Scientist: What surface does this nanobody cover on its target, a MerR type regulator from Bacillaceae? Here are the sequences, numbered sequentially along each chain rather than by an antibody scheme.

Target: ATLSLGLLETSNQGLDEEHQENEFEQITDAVNTFIYSIYDVRDDNREERQKDAELVVTKDMMERFFPETEEETTLSMEYRIKDINIYPSVEKESALVVFEGSTVNLNNGQREDNRITVEAFLQNEGEKWIVNDFKQIHAETLGS

Starting binder: EVQLVESGGGLVQAGGSLRLSCVASGITESLFGMAWYRQPPGNERDWVATILAGRTDYADSVKGRFTVSRDNAKNTLYLQMNSLEPEDTATYYCWDILRHIWGQGTLVTVSS

Structure prediction before any mutation:
Amino acid sequence: ATLSLGLLETSNQGLDEEHQENEFEQITDAVNTFIYSIYDVRDDNREERQKDAELVVTKDMMERFFPETEEETTLSMEYRIKDINIYPSVEKESALVVFEGSTVNLNNGQREDNRITVEAFLQNEGEKWIVNDFKQIHAETLGS
Amino acid sequence: EVQLVESGGGLVQAGGSLRLSCVASGITESLFGMAWYRQPPGNERDWVATILAGRTDYADSVKGRFTVSRDNAKNTLYLQMNSLEPEDTATYYCWDILRHIWGQGTLVTVSS
């Protein structure tokens, strides 16, 4: 029994599996960074969110979400992501995201939890995956 | 290009009502967080109301009189203003929390 065909197929499948796992991880990481940059809105974190988004979204998306601004203002409420689940699909070039977070009223400290469902869309730019669009599908209040 | 355009301002007598609109154009996604601010003549811009992730909050001076709401299908934010007082006279601006962009403003004048 020669190892020619069997070894070649095993080697190709091993490379294909590692390549797919790498792409799953790349999509997951890009989408995680993107969702935090858009939704984890805290007092004084816009510059940080903008820097993070720039790494993982298209330039068109940067212009749409982080246009030039002339002044900042104080927030009355923040949104704080608590938990995030990402379901990537290389074949669809997309990810479904379900995350939970809290709206926090900065004046009185009251919190309200919700769950948000988003679909993120990506494109492959050679060595990395970049978010080029998204859609918020659903949002629901958790508890009262 | 994302732009915010306010409308609905005008002259109203004290005790009256007015509804302001803020239409967002160039947006293909739902509005996540928006706020209303106002700038009285000769003063700084003051916070009025916020809607973020489905939750609302109001400045103490307008609680019970003003209501913020939105229509995601129209990408429009509303401010319903009831029981208006002369002290509510200001240019009203909408503001996108994520994008840090302002509309051009709409003037509300409340006369005695």
């Amino acid at each position: 029994a020669t190892l020619s065909l069997g070894l070649l197929e095993t080697s190709n499948q091993g490379l294909d599996e590692e390549h797919q796992e790498n792409e799953f991880e790349q999509i997951t990481d890009a989408v995680n960074t993107f969702i935090y940059s858009i939704y984890d809105v805290r007092d004084d974190n816009r510059e940080e969110r903008q820097k993070d988004a720039e790494l993982v979204v298209t330039k068109d998306m940067m212009e749409r979400f982080f246009p030039e601004t002339e002044e900042e203002t104080t927030l009355s409420m923040e949104y704080r992501i608590k938990d995030i689940n990402i379901y990537p699909s290389v074949e669809k070039e997309s990810a479904l995201v379900v995350f939970e977070g809290s709206t926090v009223n900065l004046n009185n400290g009251q919190r309200e939890d919700n769950r948000i469902t988003v679909e993120a869309f990506l494109q492959n730019e050679g060595e990395k995956w970049i978010v080029n669009d998204f859609k918020q599908i659903h949002a629901e209040t958790l508890g009262s | 290009e994302v732009q915010l355009v306010e409308s609905g301002g005008g002259l109203v007598q004290a005790g009256g009502s007015l509804r302001l609109s803020c239409v967002a154009s160039g947006i293909t996604e739902s509005l996540f967080g928006m706020a209303w601010y106002r700038q009285p003549p000769g003063n700084e811009r003051d916070w009025v109301a916020t809607i973020l992730a489905g939750r609302t909050d109001y400045a103490d001076s307008v609680k019970g009189r003003f209501t913020v709401s939105r229509d995601n299908a129209k990408n429009t934010l509303y401010l319903q203003m009831n029981s208006l007082e002369p002290e509510d006279t200001a240019t009203y601006y909408c503001w996108d929390i994520l994008r840090h962009i302002w509309g051009q403003g709409t003037l509300v004048t409340v006369s005695s």

Colleague: It spans helices bearing Tyr39, Arg46, Arg64 and Phe65, a loop around Thr69 and Thr73, and strands bearing Met77, Tyr79 and Thr103. All structures here are computer models, and every effect on binding is predicted from them rather than measured.

Scientist: The binder's Ser30, in CDR1, grazes the target's Gln136. Does the p.Ser30Asp design hold on as well as the starting one?

Colleague: Yes, and it is predicted to hold better, so it becomes the current lead. Asp30 still only grazes Gln136. The binder's Arg55 now meets the target's Gln110, but the contacts offer no clear explanation for the gain.

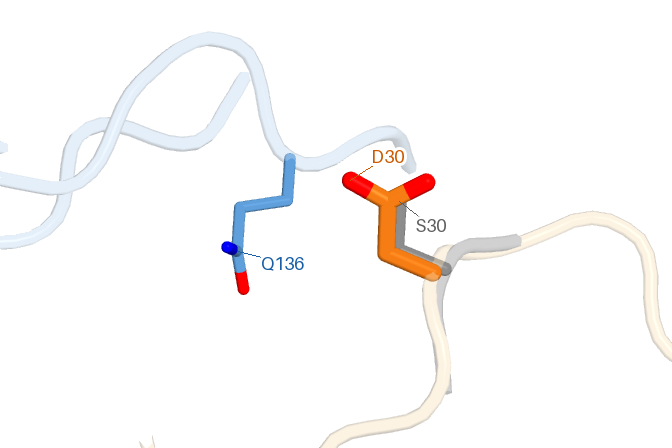
The p.Ser30Asp replacement near Gln136, with the old side chain gray, the new one orange and target residues blue. The close-ups each come from a single predicted structure, whose polar contacts are dashed; the discussion ignores those that don't recur across predictions.

Scientist: In CDR1, Thr28 hydrogen-bonds to the target's Arg64. In CDR3, His100 rests on the target's Arg46 and Thr69, bonding to the latter through its backbone. Does p.Thr28Ser + p.His100Lys impair binding?

Colleague: Yes, severely, in the prediction. Ser28 loses the hydrogen bond, and Lys100 sits near the target's similarly charged Arg49. The binder's Glu29 and Leu98 also leave the target's Phe65. Either replacement could be responsible.

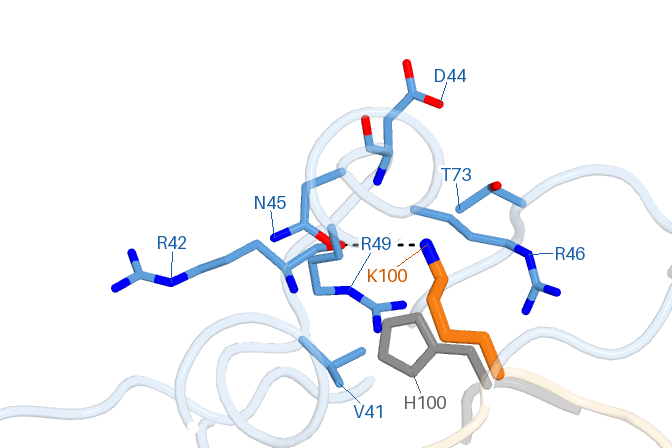
The p.His100Lys replacement near Arg46 and Arg49, with the old binder laid onto the new pose.

Scientist: Thr50, in CDR2, hydrogen-bonds to the target's Ser76 and touches Met77. Arg99, in CDR3, bonds to the target's Arg46 and Arg64 backbone while lying against Phe65 and Pro67. Does p.Thr50Ser + p.Arg99Leu favour or disfavour binding?

Colleague: It is predicted to disfavour it strongly, and the binder sits differently. Ser50 keeps the Ser76 bond but loses Met77, while Leu99 merely brushes the target's Gln136. Leucine lacks arginine's reach and hydrogen-bonding tip, which may contribute.

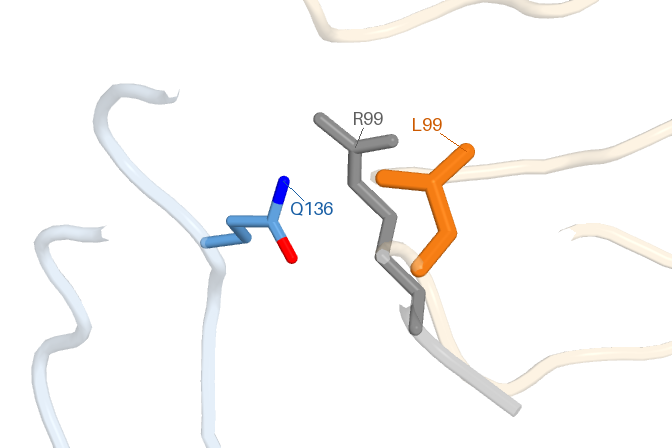
The p.Arg99Leu replacement near Gln136, with the old binder overlaid on the new pose.

Scientist: Phe32, in CDR1, lies against the target's Tyr39 and Tyr79, and Thr50 meets its Ser76 and Met77. Does p.Phe32Tyr + p.Thr50Glu bind more tightly or more loosely than the current lead?

Colleague: More loosely, by prediction, and in another orientation. Tyr32 lands on the target's Gln136 and Ala139, and Glu50 finds no lasting partner. The added hydroxyl or the longer, charged side chain may fit the original site poorly.

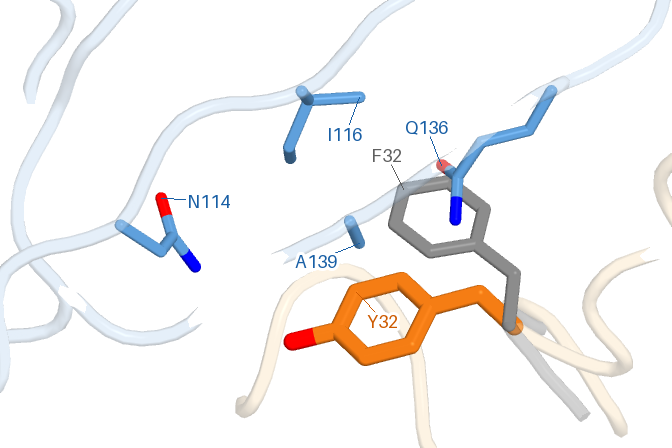
The p.Phe32Tyr replacement near Gln136 and Ala139, with the old binder overlaid on the new pose.

Scientist: With p.Phe32Ala + p.Arg99Tyr, we change the ring against the target's tyrosines and the arginine along its Phe65 and Pro67. Does that design hold on as well?

Colleague: No, it is predicted to hold far less well. The model settles on no reliable arrangement, so new contacts are unknown. Disturbing both patches together is a plausible cause.

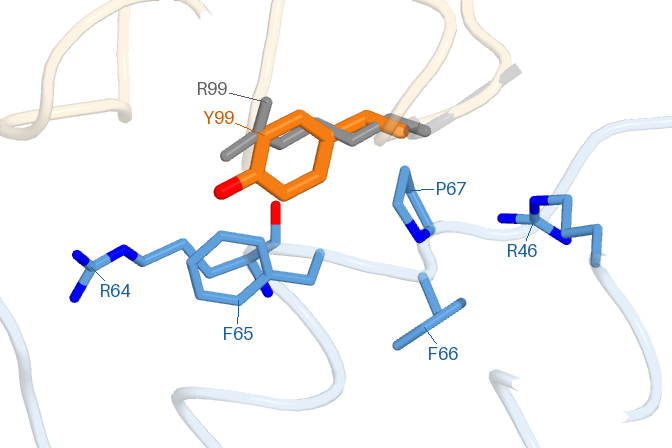
The p.Arg99Tyr replacement near Arg46, Arg64, Phe65 and Pro67, with the variant laid onto the earlier pose.

Scientist: Gly33, in CDR1, has no consistent target contact. Does p.Gly33Tyr impair binding?

Colleague: Yes, predicted binding falls sharply. Tyr33 bonds to the target's Met77 backbone, but the binder's Ala53 leaves the target's Tyr79, and Leu98 leaves Phe65. A bulky ring where there was no side chain probably displaces its neighbours.

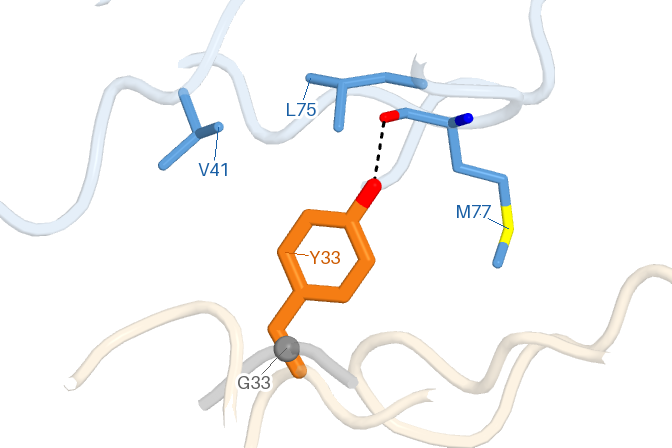
The p.Gly33Tyr replacement beside Val41, Leu75 and Met77.

Scientist: Gly26, also in CDR1, has no regular partner, while Arg99 engages the target's Arg46, Arg64, Phe65 and Pro67. Which way does p.Gly26Val + p.Arg99Leu push binding?

Colleague: Strongly against it, the prediction says. Val26 finds no partner, and Leu99 only skims the target's Phe65 and Gln136. The binder shifts, breaking its Thr28 hydrogen bond and Glu29 salt bridge to the target's Arg64. Suspicion grows that Arg99 is an anchor, though it is never replaced alone.

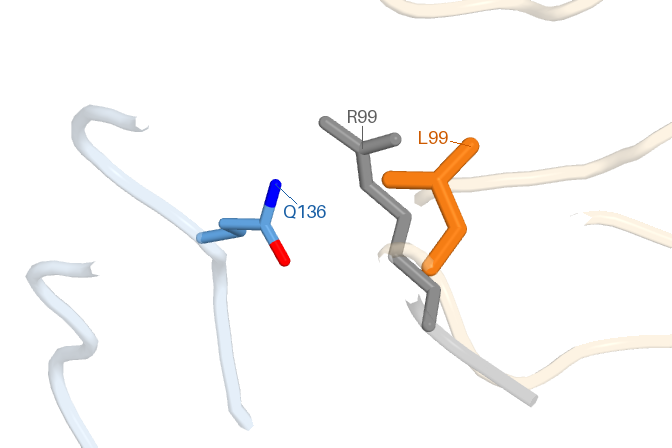
The p.Arg99Leu replacement near Gln136, with the old binder laid onto the new pose.

Scientist: In CDR3, Ile97 brushes the target's Val41 and Leu75, and Ile101 rests on its Pro67. Is p.Ile97Thr + p.Ile101Val tighter or looser?

Colleague: Much looser, as modelled. Thr97 makes no lasting contact, and Val101 leaves Pro67, just grazing the target's Arg64. Both side chains shrink, so lost hydrophobic packing is a reasonable guess.

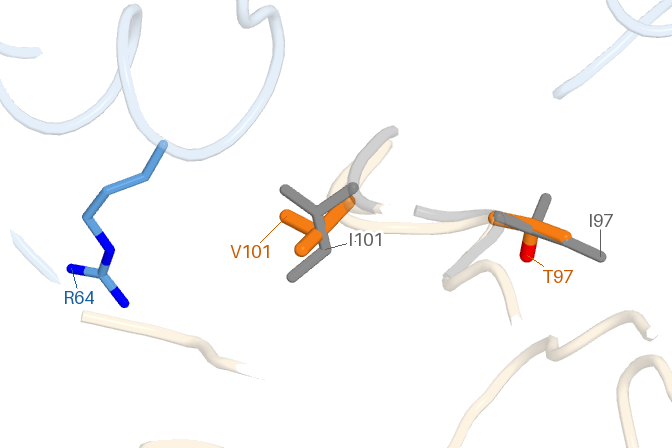
The p.Ile97Thr + p.Ile101Val replacements with Arg64, the old binder laid onto the new pose.

Scientist: Ala53, in CDR2, touches the target's Tyr79. Does p.Ala53His hold on as well as the current lead?

Colleague: Yes, about equally in the prediction, so the lead stays. His53 reaches both Tyr39 and Tyr79 on the target, but the binder's Phe32 and Leu52 lose Tyr79. The ring seems to trade contacts with its neighbours.

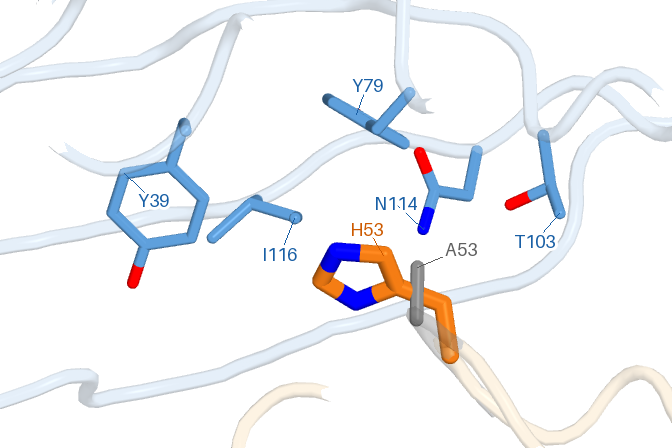
The p.Ala53His replacement beside Tyr39 and Tyr79.

Scientist: Does p.Ala53Gly + p.His100Tyr impair binding? Ala53 meets the target's Tyr79, and His100 its Arg46 and Thr69.

Colleague: Yes, the predicted loss is large. Gly53 leaves Tyr79, and Tyr100 keeps Arg46 but loses Thr69, backbone bond included. The binder's Arg55 also stops bonding to the target's Thr103. Both loops seem less well seated, and I cannot divide the blame.

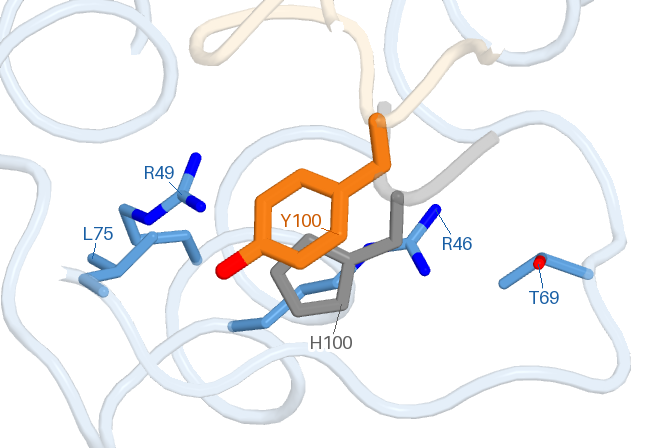
The p.His100Tyr replacement near Arg46, Arg49, Thr69 and Leu75.

Scientist: Arg55, in CDR2, lies across the target's Met77, Thr103, Gln110 and Glu112, hydrogen-bonding to Thr103 and Gln110. His100 still meets Arg46 and Thr69. Does p.Arg55Met + p.His100Lys favour or disfavour binding?

Colleague: It is predicted to favour it, and this design becomes the current lead. Met55 gives up the hydrogen bonds but keeps the packing and adds the target's Arg111, suggesting that a flexible, nonpolar chain suits these strands. Lys100 retains the Thr69 backbone bond and lies against the target's Arg46 and acidic Glu71. Neither earns sole credit, but lysine here evidently need not cause the loss seen alongside Ser28.

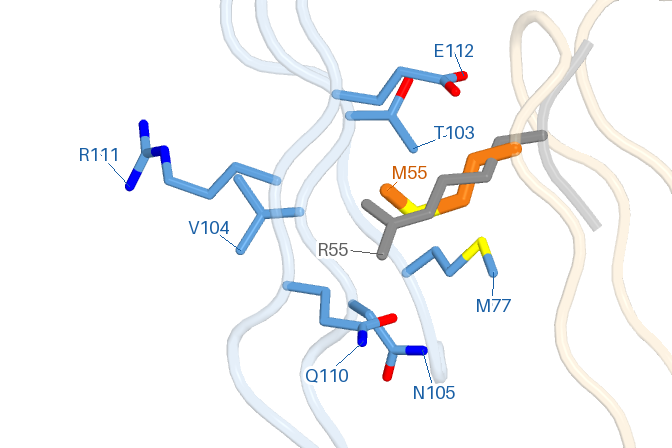
The p.Arg55Met replacement among Met77, Thr103, Gln110, Arg111 and Glu112.

Scientist: Leu52, in CDR2, sits against the target's Met77, Glu78, Tyr79 and Thr103. Is p.Leu52Phe tighter or looser?

Colleague: Neither; predicted binding is similar, and the lead keeps leucine. Phe52 also reaches the target's Val41, but the binder's Thr50 loses its bond to Ser76, and Leu98 leaves the target's Ile38 and Phe65. Gains and losses appear to cancel.

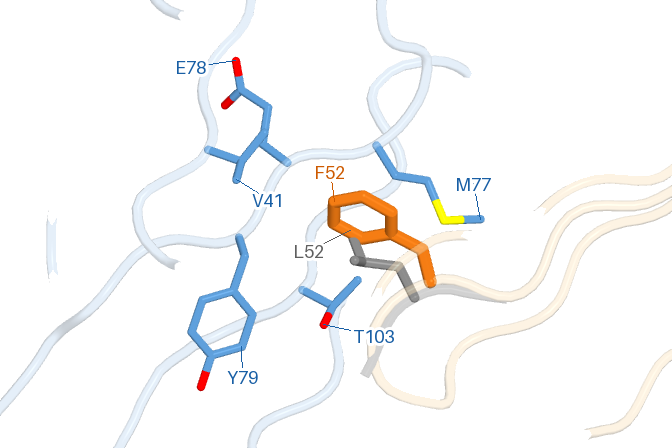
The p.Leu52Phe replacement beside Val41, Met77, Glu78, Tyr79 and Thr103.

Scientist: In CDR2, Thr56 skims the target's Met77, and Asp57 hydrogen-bonds to its Asn105. Does p.Thr56Met + p.Asp57Tyr hold on as well?

Colleague: No, its computed hold is far weaker. Met56 has no steady partner, while Tyr57 touches the target's Met77 and bonds to Thr103 and Glu112. The binder's Leu52 loses Met77 and Glu78, and Thr50 loses its Ser76 bond. The larger side chains may push CDR2 out of place.

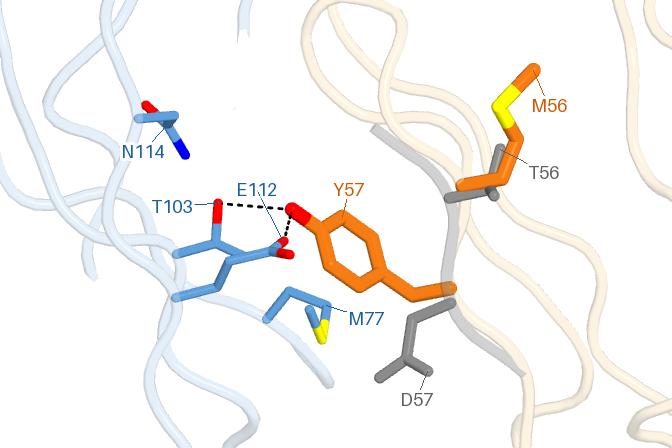
The p.Thr56Met + p.Asp57Tyr replacements near Met77, Thr103 and Glu112, with the old binder laid onto the new pose.

Scientist: Ala53 touches the target's Tyr79, and Lys100 meets its Arg46, Thr69 and Glu71. Does p.Ala53His + p.Lys100Arg impair binding?

Colleague: No, it improves predicted binding and gives the new current lead. His53 again spans the target's Tyr39 and Tyr79. Arg100 keeps the Thr69 bond, adds one to the target's Asp43 backbone, and lies against Leu75 and Arg46, despite sharing the latter's charge. His53 alone was neutral in an earlier lead, so arginine's broad hydrogen-bonding tip is the likelier contributor, though that remains an inference.

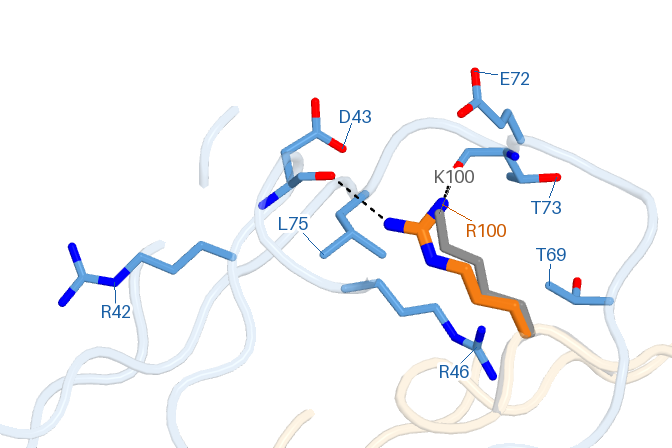
The p.Lys100Arg replacement among Asp43, Arg46, Thr69 and Leu75.

Scientist: Ile97 now rests on the target's Leu75. Does p.Ile97Thr favour or disfavour binding?

Colleague: Neither, by prediction, so isoleucine stays. Thr97 only brushes the target's Val41 and Leu75, and the binder's Arg100 loses Leu75, while its Trp95 gains the target's Glu71. This tolerance points to Val101 in the earlier paired loss, although the background differs.

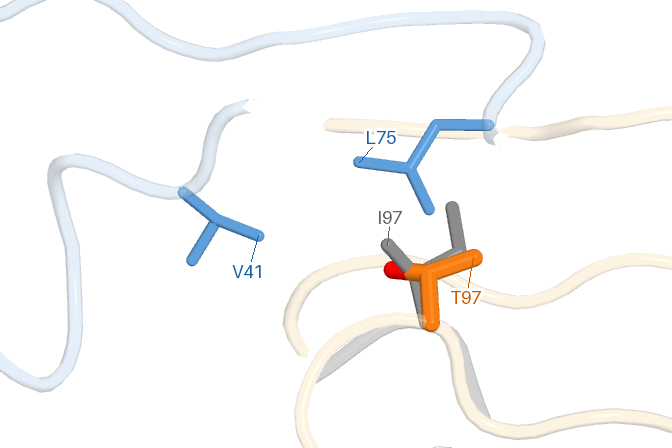
The p.Ile97Thr replacement near Val41 and Leu75.

Scientist: Thr50 bonds to the target's Ser76 and touches Met77, which Thr56 also skims. Is p.Thr50Gln + p.Thr56Ala tighter or looser?

Colleague: Far looser in the model, so the lead stands. Gln50 loses the bond and only grazes the target's Ser76, Met77 and Asn107, while Ala56 has no lasting contact. The binder's Met55 also leaves Met77. Threonine at 50 may suit because it combines a short-reaching hydroxyl with a methyl for packing, which serine, glutamate and glutamine do not.

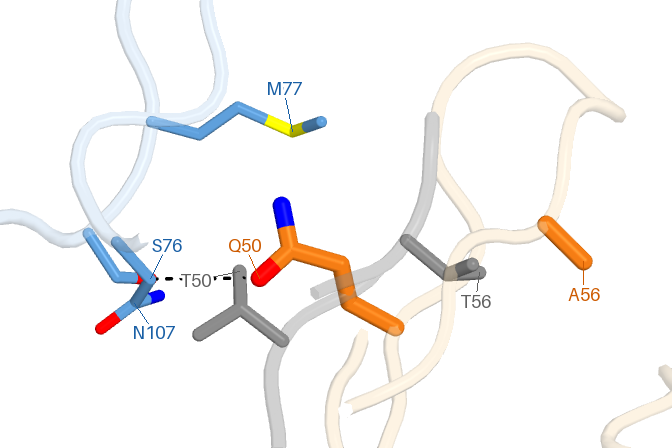
The p.Thr50Gln + p.Thr56Ala replacements near Ser76, Met77 and Asn107.

Scientist: Which design is best overall?

Colleague: The one carrying p.Ser30Asp + p.Ala53His + p.Arg55Met + p.His100Arg. It is predicted to bind far better than the starting binder, with a confidently modelled interface.

Final binder: EVQLVESGGGLVQAGGSLRLSCVASGITEDLFGMAWYRQPPGNERDWVATILHGMTDYADSVKGRFTVSRDNAKNTLYLQMNSLEPEDTATYYCWDILRRIWGQGTLVTVSS

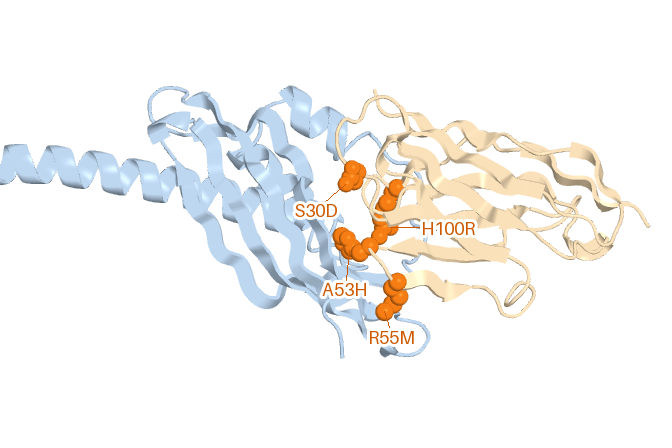
The final complex, with the target pale blue, the binder pale orange and side chains that differ from the start as orange spheres.

Scientist: So what does this target want from a binder?

Colleague: Around the target's Arg64, Phe65 and Pro67, the predictions favour a hydrogen-bonding Thr28, an acidic Glu29, hydrophobic Leu98 and Ile101, and a long Arg99. Against its Tyr39 and Tyr79, they favour keeping aromatic Phe32, with alanine or histidine at binder position 53. Along its strands, they favour compact Thr50, leucine or phenylalanine at 52, flexible Met55, and Asp57 bonding to the target's Asn105. Binder position 100 does best with arginine, reaching the target's Asp43 and Thr69. Aspartate at 30 helps for unclear reasons.

The clearest thing to avoid is bulk at the binder's Gly33. Replacing its Thr28, Phe32, Thr50 or Arg99, enlarging Thr56 and Asp57, or shortening Ile101 also looks risky, though that evidence comes from paired replacements. The predictions favour new contacts only when the existing ones largely survive.